Side-chain replacements in an antibody Fv modelled against an acyl carrier protein

The target was an acyl carrier protein from the Bacteroidota/Chlorobiota group. Its site was a largely helical surface of nonpolar side chains bordered by acidic residues.

Target sequence: MIEKIKAYIASSISDLQPEEIDVHDDLLGSGIIDSLGMMKLVVFIEAELNVKIPDADMVVEHFMTLGSIMDYLSKREDVHLNQD

Starting Fv: VH: EVQLVQSGAEVKKPGESLRISCKGSGYIYTDDFISWVRQMPGKGLEWMGRIAPEDSETNYSPSFQGHVTLSADKSISTAYLQWSSLKASDTAIYYCARDNYLGGYLIDSWGQGTLVTVSS VL: DIQMTQSPSSLSASVGDRVTITCRASQSIGSIFNWYQQKPGKAPKLLIYAALFRLSGVPSRFSGRLSGTDFTLTISSLQPEDFATYYCQQRSGYLYTFGQGTKVEIK

Predicted structure:
Amino acid sequence: MIEKIKAYIASSISDLQPEEIDVHDDLLGSGIIDSLGMMKLVVFIEAELNVKIPDADMVVEHFMTLGSIMDYLSKREDVHLNQD
Amino acid sequence: EVQLVQSGAEVKKPGESLRISCKGSGYIYTDDFISWVRQMPGKGLEWMGRIAPEDSETNYSPSFQGHVTLSADKSISTAYLQWSSLKASDTAIYYCARDNYLGGYLIDSWGQGTLVTVSS
Amino acid sequence: DIQMTQSPSSLSASVGDRVTITCRASQSIGSIFNWYQQKPGKAPKLLIYAALFRLSGVPSRFSGRLSGTDFTLTISSLQPEDFATYYCQQRSGYLYTFGQGTKVEIK
């Protein structure tokens, strides 16, 4: 899942390559993503996983880095990141 | 806990100089900027500029460039806002705020404000 | 330079009302949009980061939305402590610009 997110950011949001995006980079703070780009990323994640992220979960702690996003997604009962 | 403590209220006359201070504590004084924000009586917030206390890198709003000077003394974790010649239109509350570099240039912690009154 | 128009400039509402405040920016590319709350005699407080995300400790009745260059702050059920002035803010590079403010008053 994380590689899909990196590929999406690289292809649709920023001019970086996927390997230039570290899991610990502050996506917004480093300038990799702007507010519009982050909205696009949230929509992409919802579509890719067929889930809805509730407004209550739209908090900075969940979305600051790729690591934070993956941690949030791994804890949701309706998401299976490594399933087949 | 991050705290920003500003110097006390000032009453000045037009033409006088002034320097006000903002002392930070509760964080490592490394990568963060200090932003300054003006609020004129009954008016909104206006960003004035920012300074990195570590190396004195400074950026000004176009509206304030040349009208004020930002400086810092990292040895005492203190940023300064300075006027060489005050005008009555400088009457306002001035806030300093932590501009969290690691949080992507995010103004997230504010001082209590310094009231500057400039009148004849 | 970047210009922001915040509307309305003031509004009156009752406890329990749904309140929406809108900012329109002249451009959105490369920008981060934020919302601040300021109570009389107090420093501003950051509520919403990047148009979308609440900060820790901010009640869930506050939410943000972005559509193109328009972004909104919504208070789903207004509480007595929410009577304040709200400011939108845009960051582009190192440059910050605040909206004019919206004063929310009790009806």

All structures and binding effects were computed, not measured. HC and LC mark the Fv's heavy and light chains, each numbered sequentially; unprefixed residues belong to the target. Each variant was built from and compared with the parent, the best design up to that point.

LC R54Y replaced a CDR-L2 arginine that hydrogen-bonded to the backbone of Asp55 and Ala56, paired backbones with Met58 and Val60, and lay against Val59. Predicted affinity fell sharply, and no reliable binding mode emerged. Tyrosine probably could not reproduce arginine's reach and multiple hydrogen-bond donors.

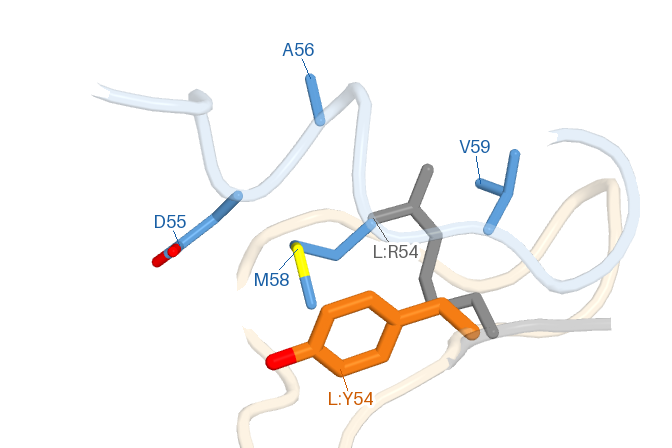
LC R54Y near Asp55, Ala56, Met58 and Val59, with the old side chain gray, the new one orange and target residues blue. In every panel, a dashed line is a polar contact in that particular model; a bond that most other predictions lack is treated as absent in the text.

LC S31H changed a CDR-L1 serine that formed a main-chain hydrogen bond with Ser35. The variant ranked worse. That bond survived and LC Arg54 gained contact with Ala56, so the contacts did not explain the decline.

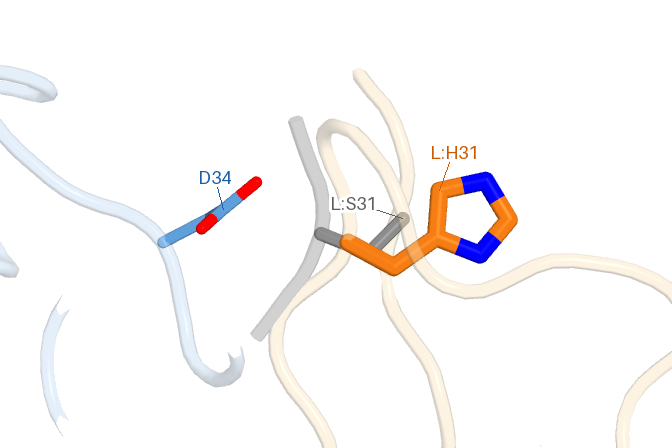
LC S31H beside Asp34.

LC I32F enlarged the next residue, which rested on Leu28 and Asp34. Predicted affinity was far lower, with the Fv's placement uncertain. A rigid ring may not have fitted the space isoleucine occupied.

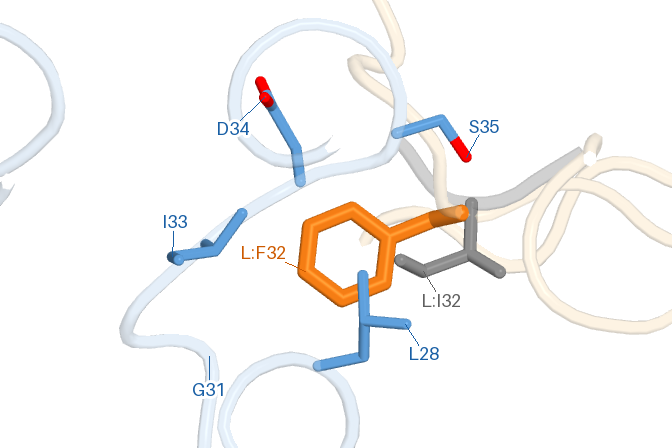
LC I32F, overlaid on the parent's pose, near Leu28, Asp34 and Ser35.

LC I32F was then paired with LC Y49W, at a framework tyrosine touching Leu28 and Val60. This variant also ranked far worse and could not be docked convincingly. Since LC I32F alone had done the same, little could be learned about tryptophan.

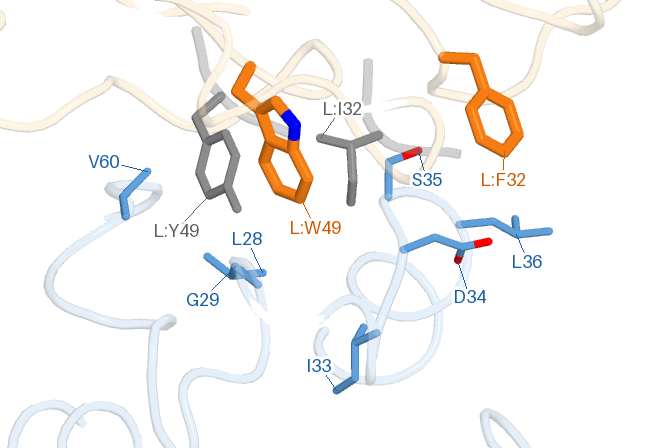
LC Y49W and LC I32F near Leu28, Asp34 and Val60.

The next variant combined HC G103Y, LC G30L and LC Y49F. HC Gly103 grazed Asp26 and Gly29, LC Gly30 hydrogen-bonded through its backbone to Asp34, and LC Tyr49 met Leu28 and Val60. Together they were expected to reduce affinity greatly, leaving the pose unresolved. Losing glycine's flexibility in CDR-L1 was one possible cause, but no replacement was isolated.

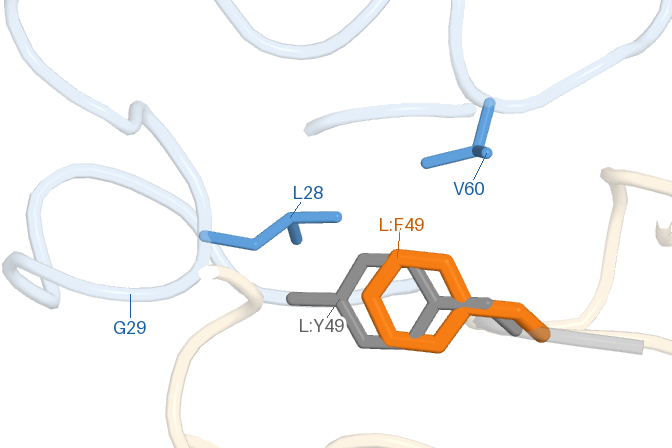
LC Y49F near Leu28, Gly29 and Val60.

LC Y49L alone changed the tyrosine lying against Leu28 and Val60. Predicted affinity rose, and the variant became the parent. Leucine kept both partners, suggesting that a smaller aliphatic side chain sat more comfortably on this nonpolar patch.

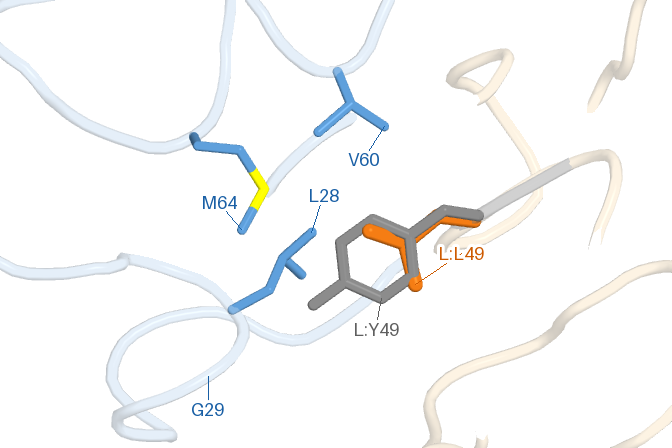
LC Y49L near Leu28, Val60 and Met64.

LC S56P replaced a CDR-L2 serine that only brushed Glu61. Predicted affinity was essentially unchanged, and the parent was retained. Proline made no persistent target contact and LC Ala50 lost its packing against Leu28; the position appeared tolerant.

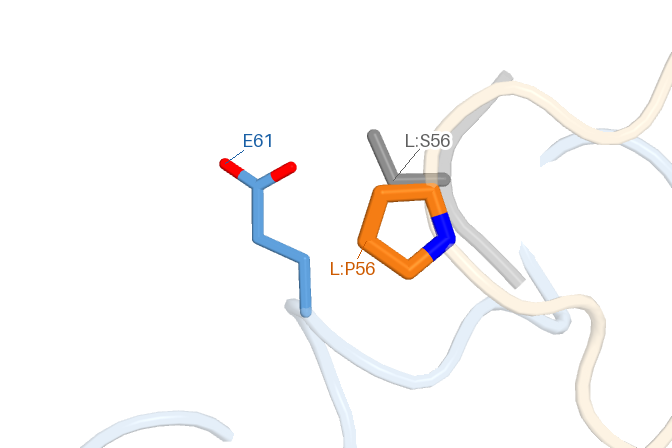
LC S56P beside Glu61.

LC I32S and LC L49I altered the isoleucine then touching Asp34 and the leucine on Leu28 and Val60. The pair was predicted to destabilize the complex severely, and no dependable pose remained. Either serine's smaller, polar side chain or isoleucine's branching near the backbone could have spoiled the fit.

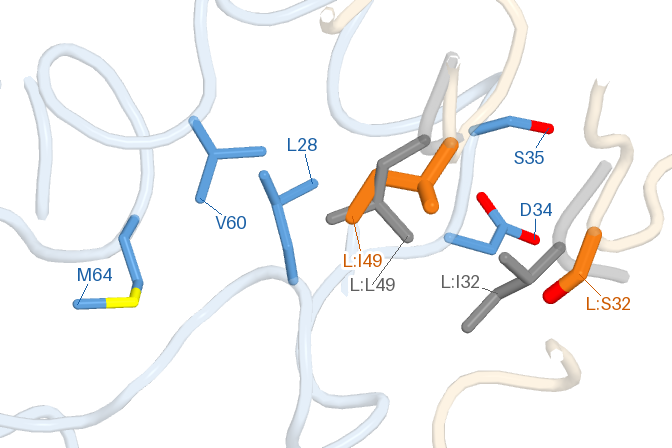
LC L49I and LC I32S near Leu28, Asp34 and Val60.

LC L49R, LC R54Q and LC S56F were introduced together. They replaced the leucine on Leu28 and Val60, the arginine bonded along the backbone between Asp55 and Val60, and the serine near Glu61. Predicted affinity fell steeply, and the binding mode was undefined. A charge on the nonpolar patch and the loss of arginine's hydrogen bonds were both plausible, inseparable causes.

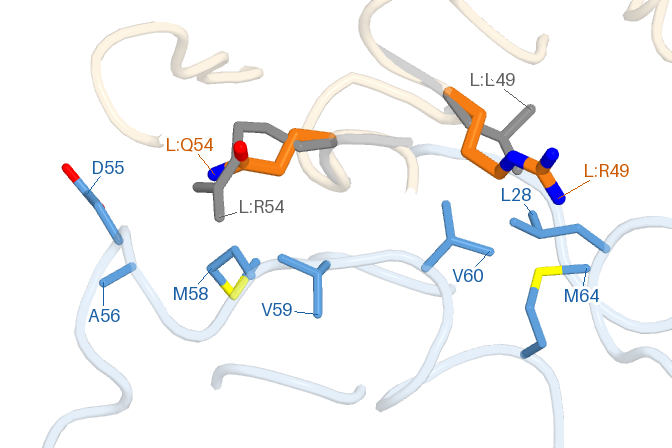
LC R54Q and LC L49R, overlaid on the parent's pose, near Leu28, Asp55, Ala56 and Val60.

HC L102K changed a CDR-H3 leucine that leaned on Ser30. The variant ranked better and was carried forward. Lysine made only glancing contact with Asp26, so any benefit may have come from general attraction to this acidic edge.

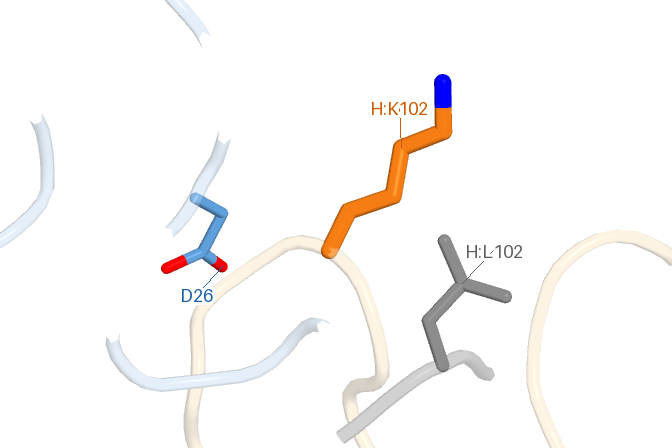
HC L102K near Asp26, with the parent overlaid on the new pose.

HC Y101K, HC G103Y and LC S56P followed. HC Tyr101 had skimmed Asp26, Gly29 and Ser30, HC Gly103 had skimmed Asp26 and Met64, and LC Ser56 had no steady partner. The combination was expected to enhance affinity and became the parent. HC Tyr103 formed a backbone hydrogen bond to Asp26 and packed against Met64, which LC Phe53 now also reached. LC Pro56 settled on Val60, while HC Lys101 just grazed Gly29. Broader nonpolar coverage and added positive charge may both have helped, although credit could not be assigned.

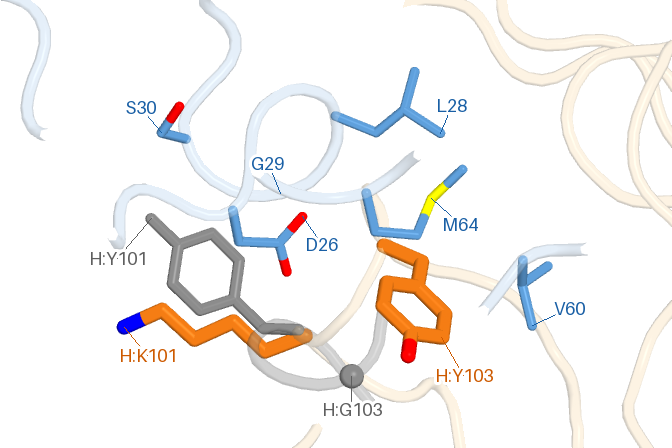
HC Y101K and HC G103Y near Asp26, Gly29, Ser30 and Met64.

Another variant carried HC G104L, LC L52F and LC F53Y. HC Gly104 lightly touched Leu28 and Gly29, LC Leu52 contacted Met38 and Met39, and LC Phe53 nestled among Met38, Met58, Val59, Val60, Phe63 and Met64. Predicted affinity was much lower, with no credible pose. All three added bulk, and tyrosine brought a hydroxyl to a nonpolar pocket, so crowding or an unsatisfied polar group may have been responsible.

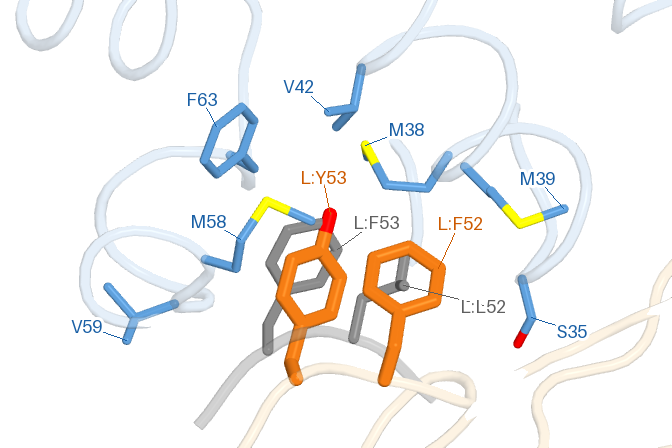
LC F53Y and LC L52F near Met38, Met39, Met58 and Phe63.

HC L106G and LC L55M replaced a CDR-H3 leucine without steady target contact and a CDR-L2 leucine at the fringe of Val60. Predicted affinity rose, and both were kept. Neither position gained a partner, but HC Tyr103 now packed against Asp26 and HC Tyr105 against Val60. The effect was possibly indirect, through a resettling of CDR-H3.

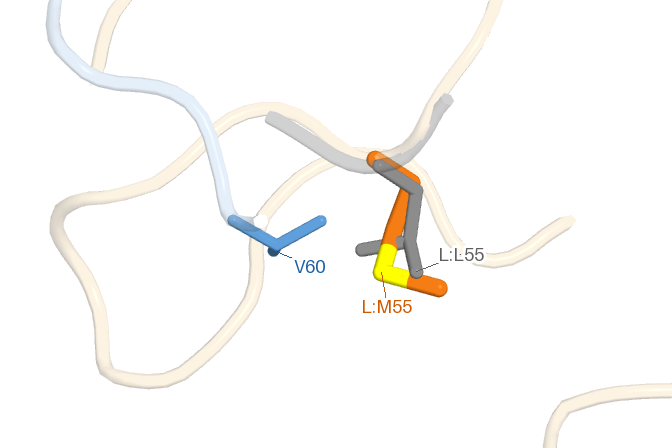
LC L55M beside Val60.

LC I29V and LC I32L changed CDR-L1 isoleucines that respectively grazed Asp34 and rested on Leu28. Although conservative, the pair ranked far worse. LC Val29 still grazed Asp34, but LC Leu32 shifted to Gly29, and HC Tyr103 lost its hold on Asp26 and Met64. LC Phe53 gained Leu28 and LC Leu66 gained Met39. The pattern suggested that altered CDR-L1 packing had repositioned the Fv at the expense of CDR-H3.

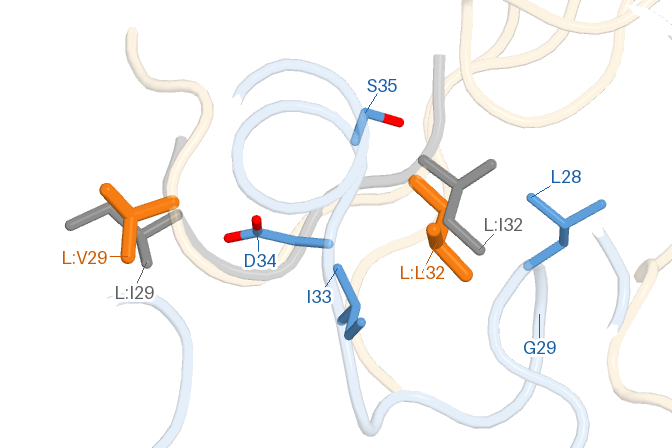
LC I32L and LC I29V near Leu28, Gly29 and Asp34.

LC L49Q replaced the leucine that by then bridged Leu28, Val60 and Met64. It was predicted to destabilize the complex strongly. Glutamine retained only Val60, while LC Phe53 lost Met64 and LC Pro56 lost Val60. A polar amide probably suited this hydrophobic cluster poorly.

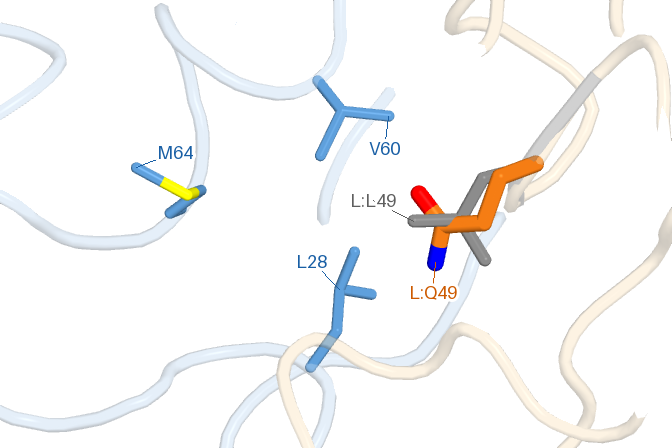
LC L49Q near Leu28, Val60 and Met64.

The best design carried HC Y101K, L102K, G103Y and L106G with LC Y49L, L55M and S56P. It ranked far better than the starting Fv, and its interface was predicted with confidence.

Best design: VH: EVQLVQSGAEVKKPGESLRISCKGSGYIYTDDFISWVRQMPGKGLEWMGRIAPEDSETNYSPSFQGHVTLSADKSISTAYLQWSSLKASDTAIYYCARDNKKYGYGIDSWGQGTLVTVSS VL: DIQMTQSPSSLSASVGDRVTITCRASQSIGSIFNWYQQKPGKAPKLLILAALFRMPGVPSRFSGRLSGTDFTLTISSLQPEDFATYYCQQRSGYLYTFGQGTKVEIK

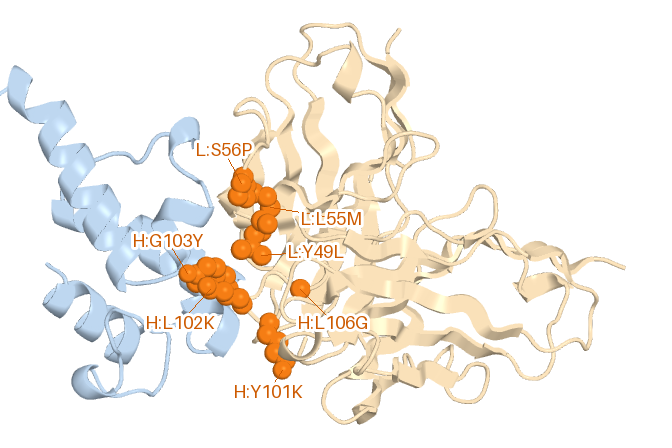
The final complex, with the target pale blue, the Fv pale orange and side chains that differ from the start as orange spheres.

Overall, the predictions favored a light-chain interface with closely fitted nonpolar side chains: leucine at LC 49 on Leu28, Val60 and Met64, and isoleucine at LC 32 on Leu28. The best design also kept LC Leu52 and LC Phe53 against the methionine-rich surface and LC Leu66 on Ser35 and Leu36. Its polar anchors were LC Arg54, bonded to the target backbone, and main-chain bonds from LC Gly30, Ser31, Phe33 and Ala50 to Asp34 or Ser35. In CDR-H3, the predictions favored lysine at HC 102 near Asp26 and, within a combination, lysine at HC 101 and tyrosine at HC 103. They disfavored a polar residue at LC 49, histidine at LC 31, every variant that altered LC Ile32 or LC Arg54, and the joint enlargement of HC 104, LC 52 and LC 53.